Designing a nanobody against Campylobacter NADH dehydrogenase I subunit F

The target is NADH dehydrogenase I subunit F from Campylobacter, possibly a single domain of it.

Target sequence: MKLHRYEPCKKALCILDMPSINHKELFKDLNTEENFYISCIKDKAFKAKFFKCEIASISFVLALLAKFACDDFSHFDEGFLSAESCVGEEEISEILAFLKEAEFIVFDENLKHHQDYENIKFFLSFLARKFDLKLTCSNQKEDELKPCEFKGLQDLQNYDGLVVFKALLDDGFLHCSRQFLTLCKLNDKDEICINFEGKSINTKIILDENLQGTIAFLNFKDEGFAFKKVSVKRL

Starting nanobody, numbered sequentially along the chain: QVQLQESGGGLVQAGGSLRLSCAASGSILSDSARGWYRQAPGKQRELVAVIFDDVTLYADSVKGRFTISRDNAKNTVYLQMDSLRPEDTAVYYCNAEKFGRNVEQYWGQGTQVTVSS

Co-folded model of the target and the binder:
Amino acid sequence: MKLHRYEPCKKALCILDMPSINHKELFKDLNTEENFYISCIKDKAFKAKFFKCEIASISFVLALLAKFACDDFSHFDEGFLSAESCVGEEEISEILAFLKEAEFIVFDENLKHHQDYENIKFFLSFLARKFDLKLTCSNQKEDELKPCEFKGLQDLQNYDGLVVFKALLDDGFLHCSRQFLTLCKLNDKDEICINFEGKSINTKIILDENLQGTIAFLNFKDEGFAFKKVSVKRL
Amino acid sequence: QVQLQESGGGLVQAGGSLRLSCAASGSILSDSARGWYRQAPGKQRELVAVIFDDVTLYADSVKGRFTISRDNAKNTVYLQMDSLRPEDTAVYYCNAEKFGRNVEQYWGQGTQVTVSS
Repeated sequence: MKLHRYEPCKKALCILDMPSINHKELFKDLNTEENFYISCIKDKAFKAKFFKCEIASISFVLALLAKFACDDFSHFDEGFLSAESCVGEEEISEILAFLKEAEFIVFDENLKHHQDYENIKFFLSFLARKFDLKLTCSNQKEDELKPCEFKGLQDLQNYDGLVVFKALLDDGFLHCSRQFLTLCKLNDKDEICINFEGKSINTKIILDENLQGTIAFLNFKDEGFAFKKVSVKRL
Repeated sequence: QVQLQESGGGLVQAGGSLRLSCAASGSILSDSARGWYRQAPGKQRELVAVIFDDVTLYADSVKGRFTISRDNAKNTVYLQMDSLRPEDTAVYYCNAEKFGRNVEQYWGQGTQVTVSS
């Protein structure tokens, strides 16, 4: 499947996490009320209509879209996929109606690090062909998705607890919600240690009134999936 | 007016092989998802395999044993069925769903596959 550059003013379904921060140049072209986006994080600067899913559940959301777009996928278990992604038939029906009018699907480059990326590629390719859409990777490279085979959906990774999203912030502080602070039993501006995947990061925790839930934002070097299940403790 | 014609069904012993073909006439289906379904007596029709472009999907029950392929020049899809089991006994239907904003599906008449123990 050929990848295209996004064309401004074309209706797009966006599968992007915090495009106003992590995809600033592409965001300028996408930021209209005529677009839809699917993410586990609401980007308050993004004017597109928001459809919330669970962390890393995009493979299940795409499977639901395929199931209701084509009888070839009618055997997929809707109840299971909806329960795990927290996306229901009403949302899926609305997104499918939008795809009939859309011209692009724009997907996050970071999805290449998703545990189920091969199936994500399969569904992106199918939906693009089914609805005669162009695919755009968020890196805007005119590349090609390699041929793929559907390999049966993998169970979603468990993200219960505290999660850090790799955000391209101007500082190196952990930006979090009040809920995050309460769960950690920490105060604003505390010195902290963040642990994940055998790594440790010492920084300061900063309250951001625009954030909600158990996902905090940090600018850090990592080449993996953007969402990390973490532990946080006071230094 | 699109018509699909299956061929290659028959009787085979367990562990044997068959190759099904589905030729299409009346229109070129290169811009379609092409698939195979099967229906055993008293059961619902189930997906066996689908192909579009170079992308494939298999039912878990046939994965590793069946291979779907296509020849766009002949407007034909194939199902290579290896290591056949008695539970593979069914009527096999080919299917085409055209890409586009509207649903357009076409079905073959079906071909019987019987796997004896």

The structures here are computed, so every effect on binding is a prediction rather than a measurement.

What happens when the starting binder, which has no reliable placement on the target, takes T56G in CDR2 and E97D in CDR3?

Prediction: The mutant ranks higher and becomes the running best. Binder D97 forms a salt bridge with target K130 and rests against C70, though near the like charge of target D72. Binder G56 only grazes target E149 and F150. The salt bridge may help, but neither substitution is tested alone.

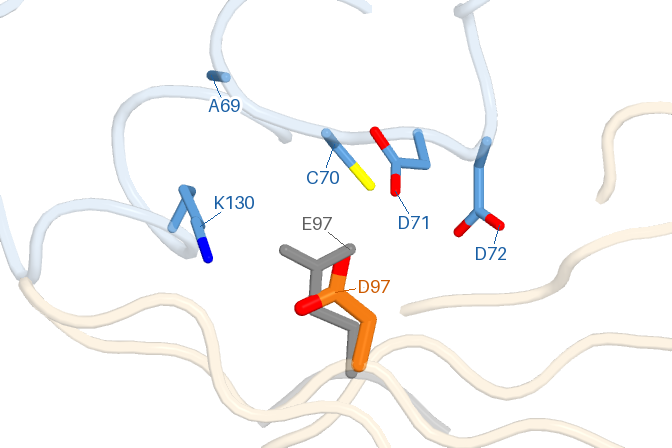
E97D beside target A69, C70, D71, D72 and K130, with the old side chain gray, the new one orange and target residues blue. Each close-up shows one of several predicted models, with close polar atoms joined by dashes; only those that persist from model to model count as bonds in the text.

Binder G100, in CDR3, shares a backbone-to-backbone hydrogen bond with target K130. What does G100F do?

Prediction: Predicted affinity falls sharply, and the binder has no reliable placement. Glycine may allow a backbone shape or close approach that phenylalanine cannot.

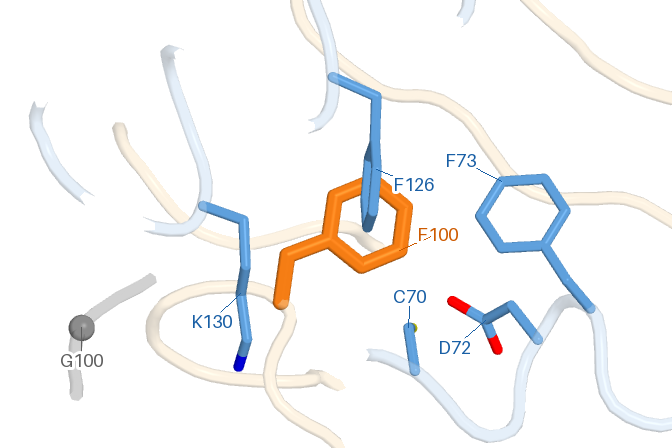
G100F laid onto the earlier design's pose, with target C70, D72, F73, F126 and K130.

In CDR2, binder F52 lies against target F122, S125 and F126. How does F52L fare?

Prediction: It ranks far lower, with no dependable binding position. Leucine is still hydrophobic, but probably cannot match the fit of a flat ring against this aromatic, helical patch.

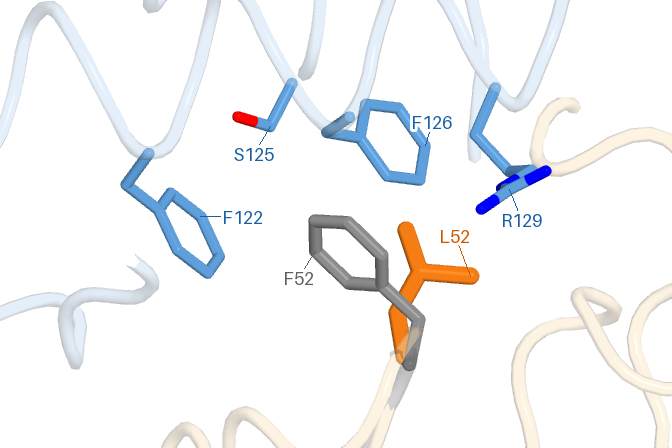
F52L laid onto the earlier pose, with target F122, S125, F126 and R129.

Binder V50 touches target D72, while binder V55 meets target F122, P147, C148 and E149. What follows from V50N and V55N in CDR2?

Prediction: Predicted affinity is much lower, and no convincing complex forms. A polar amide may be costly to bury beside phenylalanine and proline, although either substitution could be responsible.

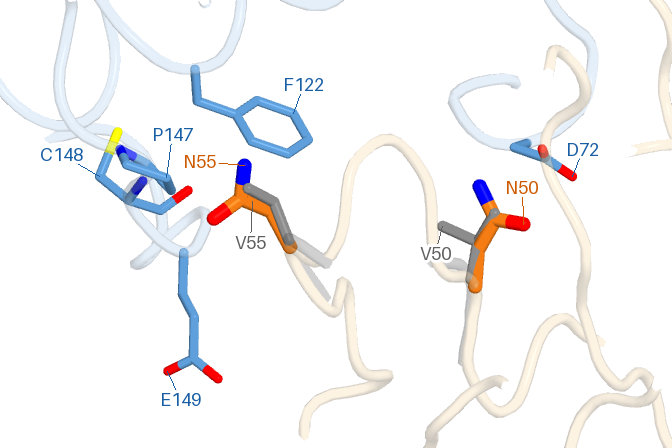
V50N and V55N on the earlier pose, with target D72, F122, P147, C148 and E149.

Binder D53 in CDR2 makes a salt bridge with target R129, and binder K98 in CDR3 brushes target K130. How do D53Q and K98F compare with the running best?

Prediction: The mutant ranks far lower and cannot be placed with confidence. The lost negative charge, the added ring or both may be the cause.

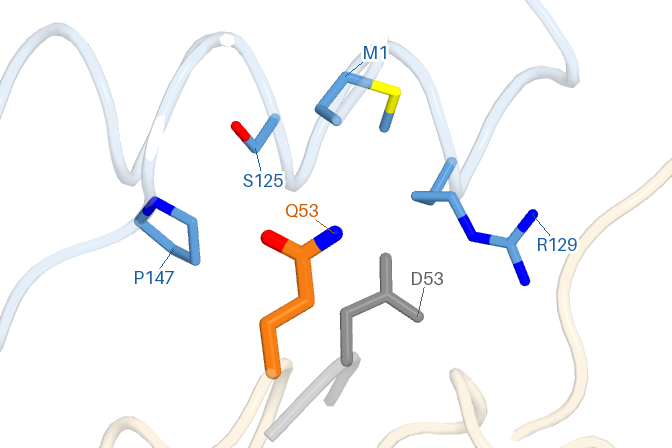
D53Q with target M1, S125, R129 and P147.

In CDR3, binder F99 leans on target R129 and K130, next to the backbone hydrogen bond from binder G100. What if F99V accompanies G100F?

Prediction: Predicted affinity falls steeply, leaving the placement uncertain. G100F causes a large drop by itself, so this says little about valine at position 99.

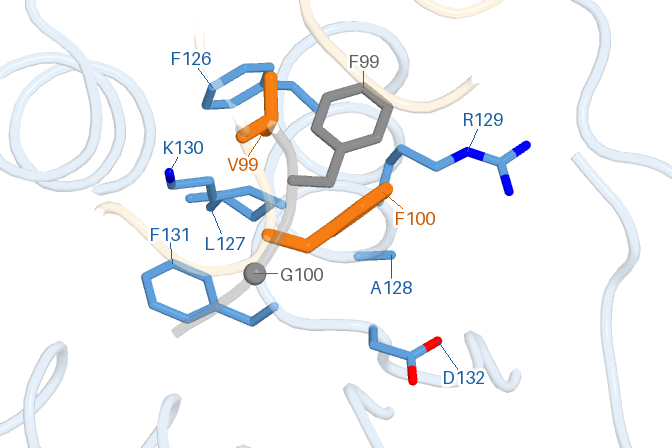
F99V and G100F on the earlier pose, with target residues F126 through D132.

Binder R101 in CDR3 lies against target K100 and hydrogen-bonds to its backbone. What does reversing the charge with R101E do?

Prediction: The mutant ranks much lower, without a settled position. A nearby lysine might seem to invite glutamate, but the likely need is for a hydrogen-bond donor to the target backbone, which a carboxylate cannot supply.

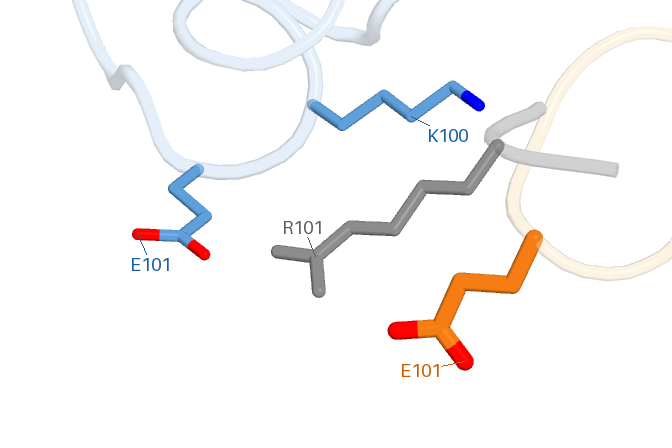
R101E on the earlier pose, with target K100 and E101.

Binder D53 pairs with target R129, and binder G56 skims target E149 and F150. How does CDR2 respond to D53S with G56Y?

Prediction: Predicted affinity is far lower, and the complex is poorly defined. Tyrosine may crowd the loop or restrict a turn that glycine permits. Losing aspartate could also matter, but neither mutant at position 53 isolates that effect.

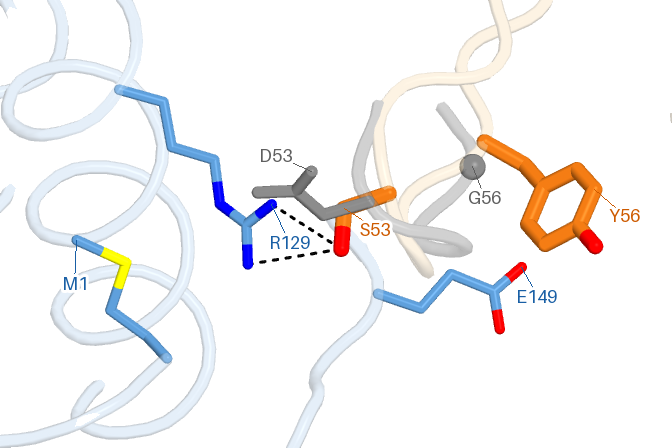
D53S and G56Y with target M1, R129 and E149.

Binder V50 contacts target D72, and binder F52 covers target F122, S125 and F126. What comes of enlarging both with V50Y and F52W?

Prediction: This pair ranks far lower and finds no clear placement. Two larger side chains so close together may overfill the space, though their separate effects are unknown.

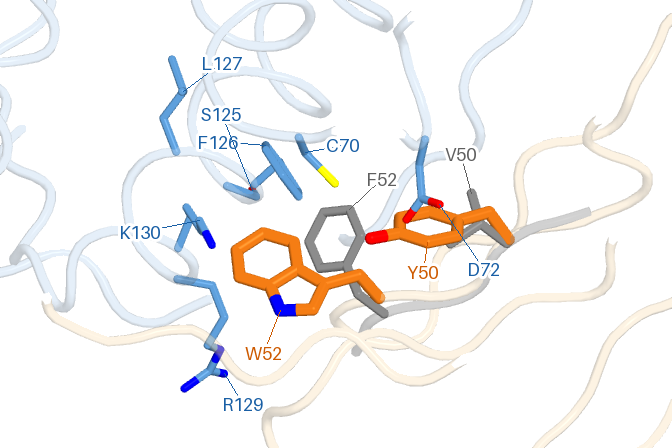
V50Y and F52W on the earlier pose, with target C70, D72, S125, F126, L127, R129 and K130.

Binder Y58, in CDR2, makes only glancing contact with target E149. What does Y58L change?

Prediction: Predicted affinity rises, and Y58L joins T56G and E97D in the running best. Leucine touches target E149 just as lightly, so the contacts do not explain the gain.

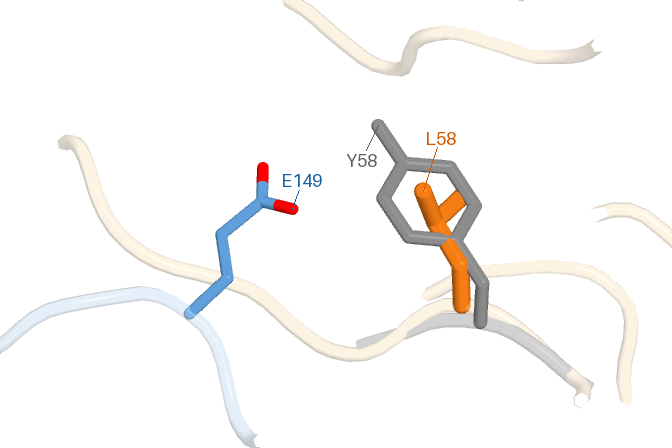
Y58L with target E149.

Binder D31 in CDR1 grazes target R129, while binder L57 in CDR2 sits among target F73, F76 and F150. What is the effect of D31E with L57V?

Prediction: The mutant ranks much lower, with no trustworthy placement. Both substitutions keep their chemical character, so altered length or shape is the likely cause, at either position or both.

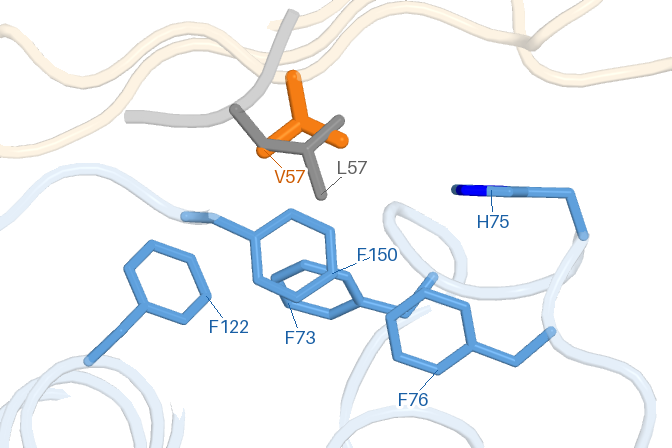
L57V with target F73, H75, F76, F122 and F150.

Binder L57 contacts target F73, F76 and F150, and binder F99 rests on target R129 and K130. What is the effect of L57V with F99L?

Prediction: Predicted affinity is far higher, and both substitutions enter the running best. Binder V57 keeps the neighbors leucine had and adds target F122, while binder L99 likewise adds target F126.

Elsewhere, binder D31 now presses against target R129, binder V50 reaches target F73, and the binder's framework residue L47 trades target D72 for H75. Binder D53 loses its salt bridge to target R129, and binder G56 loses a backbone hydrogen bond to target F150. The smaller side chains may let the binder settle more snugly against the aromatic surface. Since L57V also appears in the preceding, much lower-ranked mutant, the accompanying substitution evidently matters, and neither change here can take sole credit.

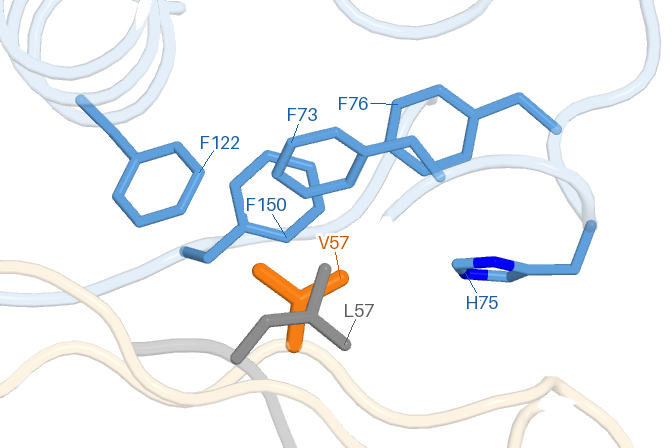
L57V among target F73, H75, F76, F122 and F150.

Binder F52 now touches target R129 as well as F122, S125 and F126. How does F52L fare in this setting?

Prediction: Once again predicted affinity falls sharply and the placement becomes unreliable. The same result in two backgrounds strengthens the inference that the ring's size and shape matter.

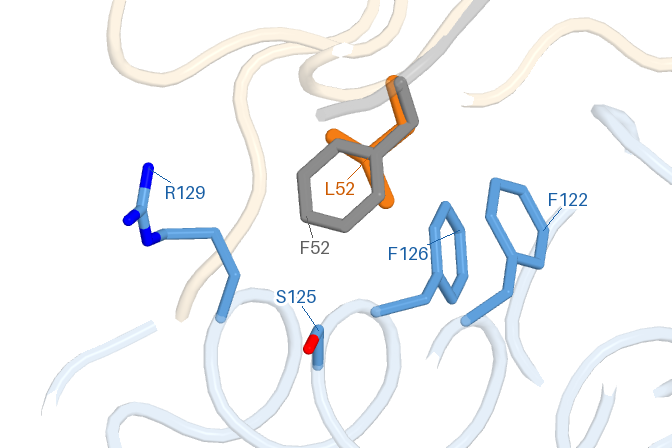
F52L laid onto the earlier pose, with target F122, S125, F126 and R129.

Binder Q105, in CDR3, has no consistent contact with the target. What does a positive charge from Q105K do?

Prediction: Predicted affinity is essentially unchanged, and the running best keeps Q105. Binder K105 forms a salt bridge with target D72, while binder D97 stops packing against that residue. The changes may offset each other, or the new ion pair may add little in water.

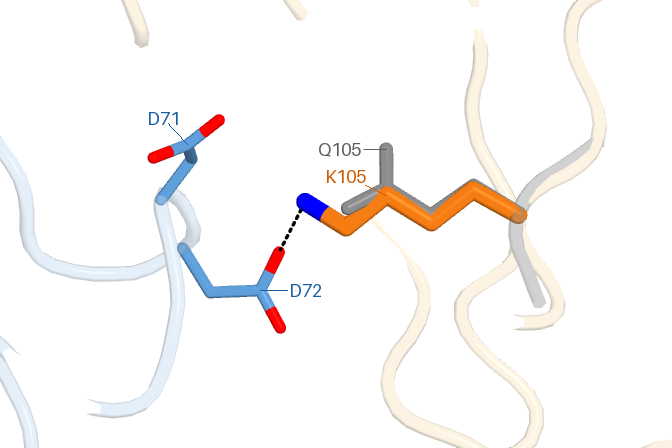
Q105K with target D71 and D72.

Binder D97 lies against target D72, one negative charge beside another. What happens with the neutral side chain of D97S?

Prediction: The mutant ranks far lower and loses its defined placement. The contacts do not explain this, since removing a repulsion would be expected to help. Aspartate may instead support the shape of CDR3.

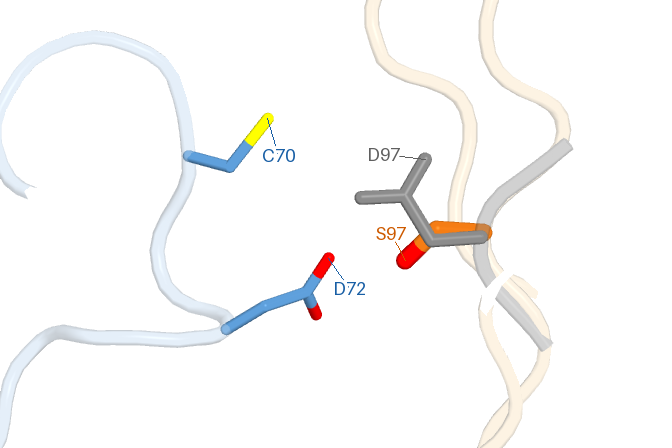
D97S on the earlier pose, with target C70 and D72.

The best design overall carries T56G, L57V, Y58L, E97D and F99L. It ranks far higher than the start, and its interface is modeled with moderate confidence.

Final sequence: QVQLQESGGGLVQAGGSLRLSCAASGSILSDSARGWYRQAPGKQRELVAVIFDDVGVLADSVKGRFTISRDNAKNTVYLQMDSLRPEDTAVYYCNADKLGRNVEQYWGQGTQVTVSS

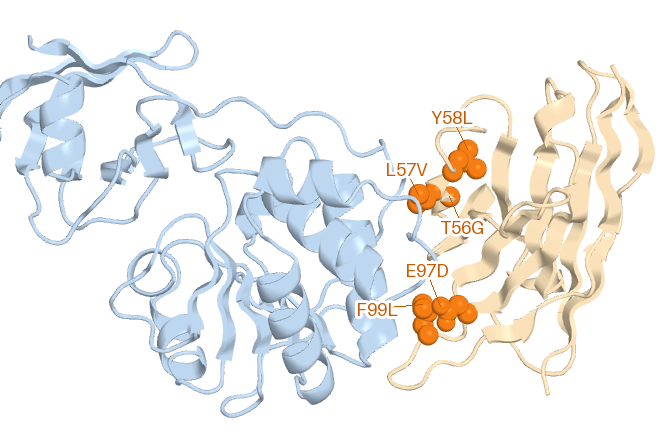
The whole final complex, with the target pale blue, the binder pale orange and side chains that differ from the start as orange spheres.

The predictions favor a binder that covers the target's phenylalanines with hydrophobic side chains of well-matched size. In CDR2, that means phenylalanine at 52 against target F122, S125, F126 and R129, and valine at 57 among target F73, F76, F122 and F150. Binder V50 extends the patch to target D72 and F73, and binder V55 to the target loop from P147 to F150. In CDR3, leucine at 99 meets target F126, R129 and K130, although its benefit is seen only together with binder V57.

Around this core, the predictions favor glycine at binder position 100 for a backbone hydrogen bond to target K130, and arginine at 101 for hydrogen bonds to the backbone of target K100, A102 and F131. Binder D31 supplies a salt bridge to target R129. Binder D97 and L58 are also favored, for reasons their contacts leave open.

The clearest binder substitutions to avoid are F52L, G100F, R101E and D97S, each of which sharply lowers predicted affinity alone. Polar replacements for binder V50 and V55, larger rings at 50 and 52, and changes to binder D53 are disfavored too, but that evidence comes only from paired substitutions.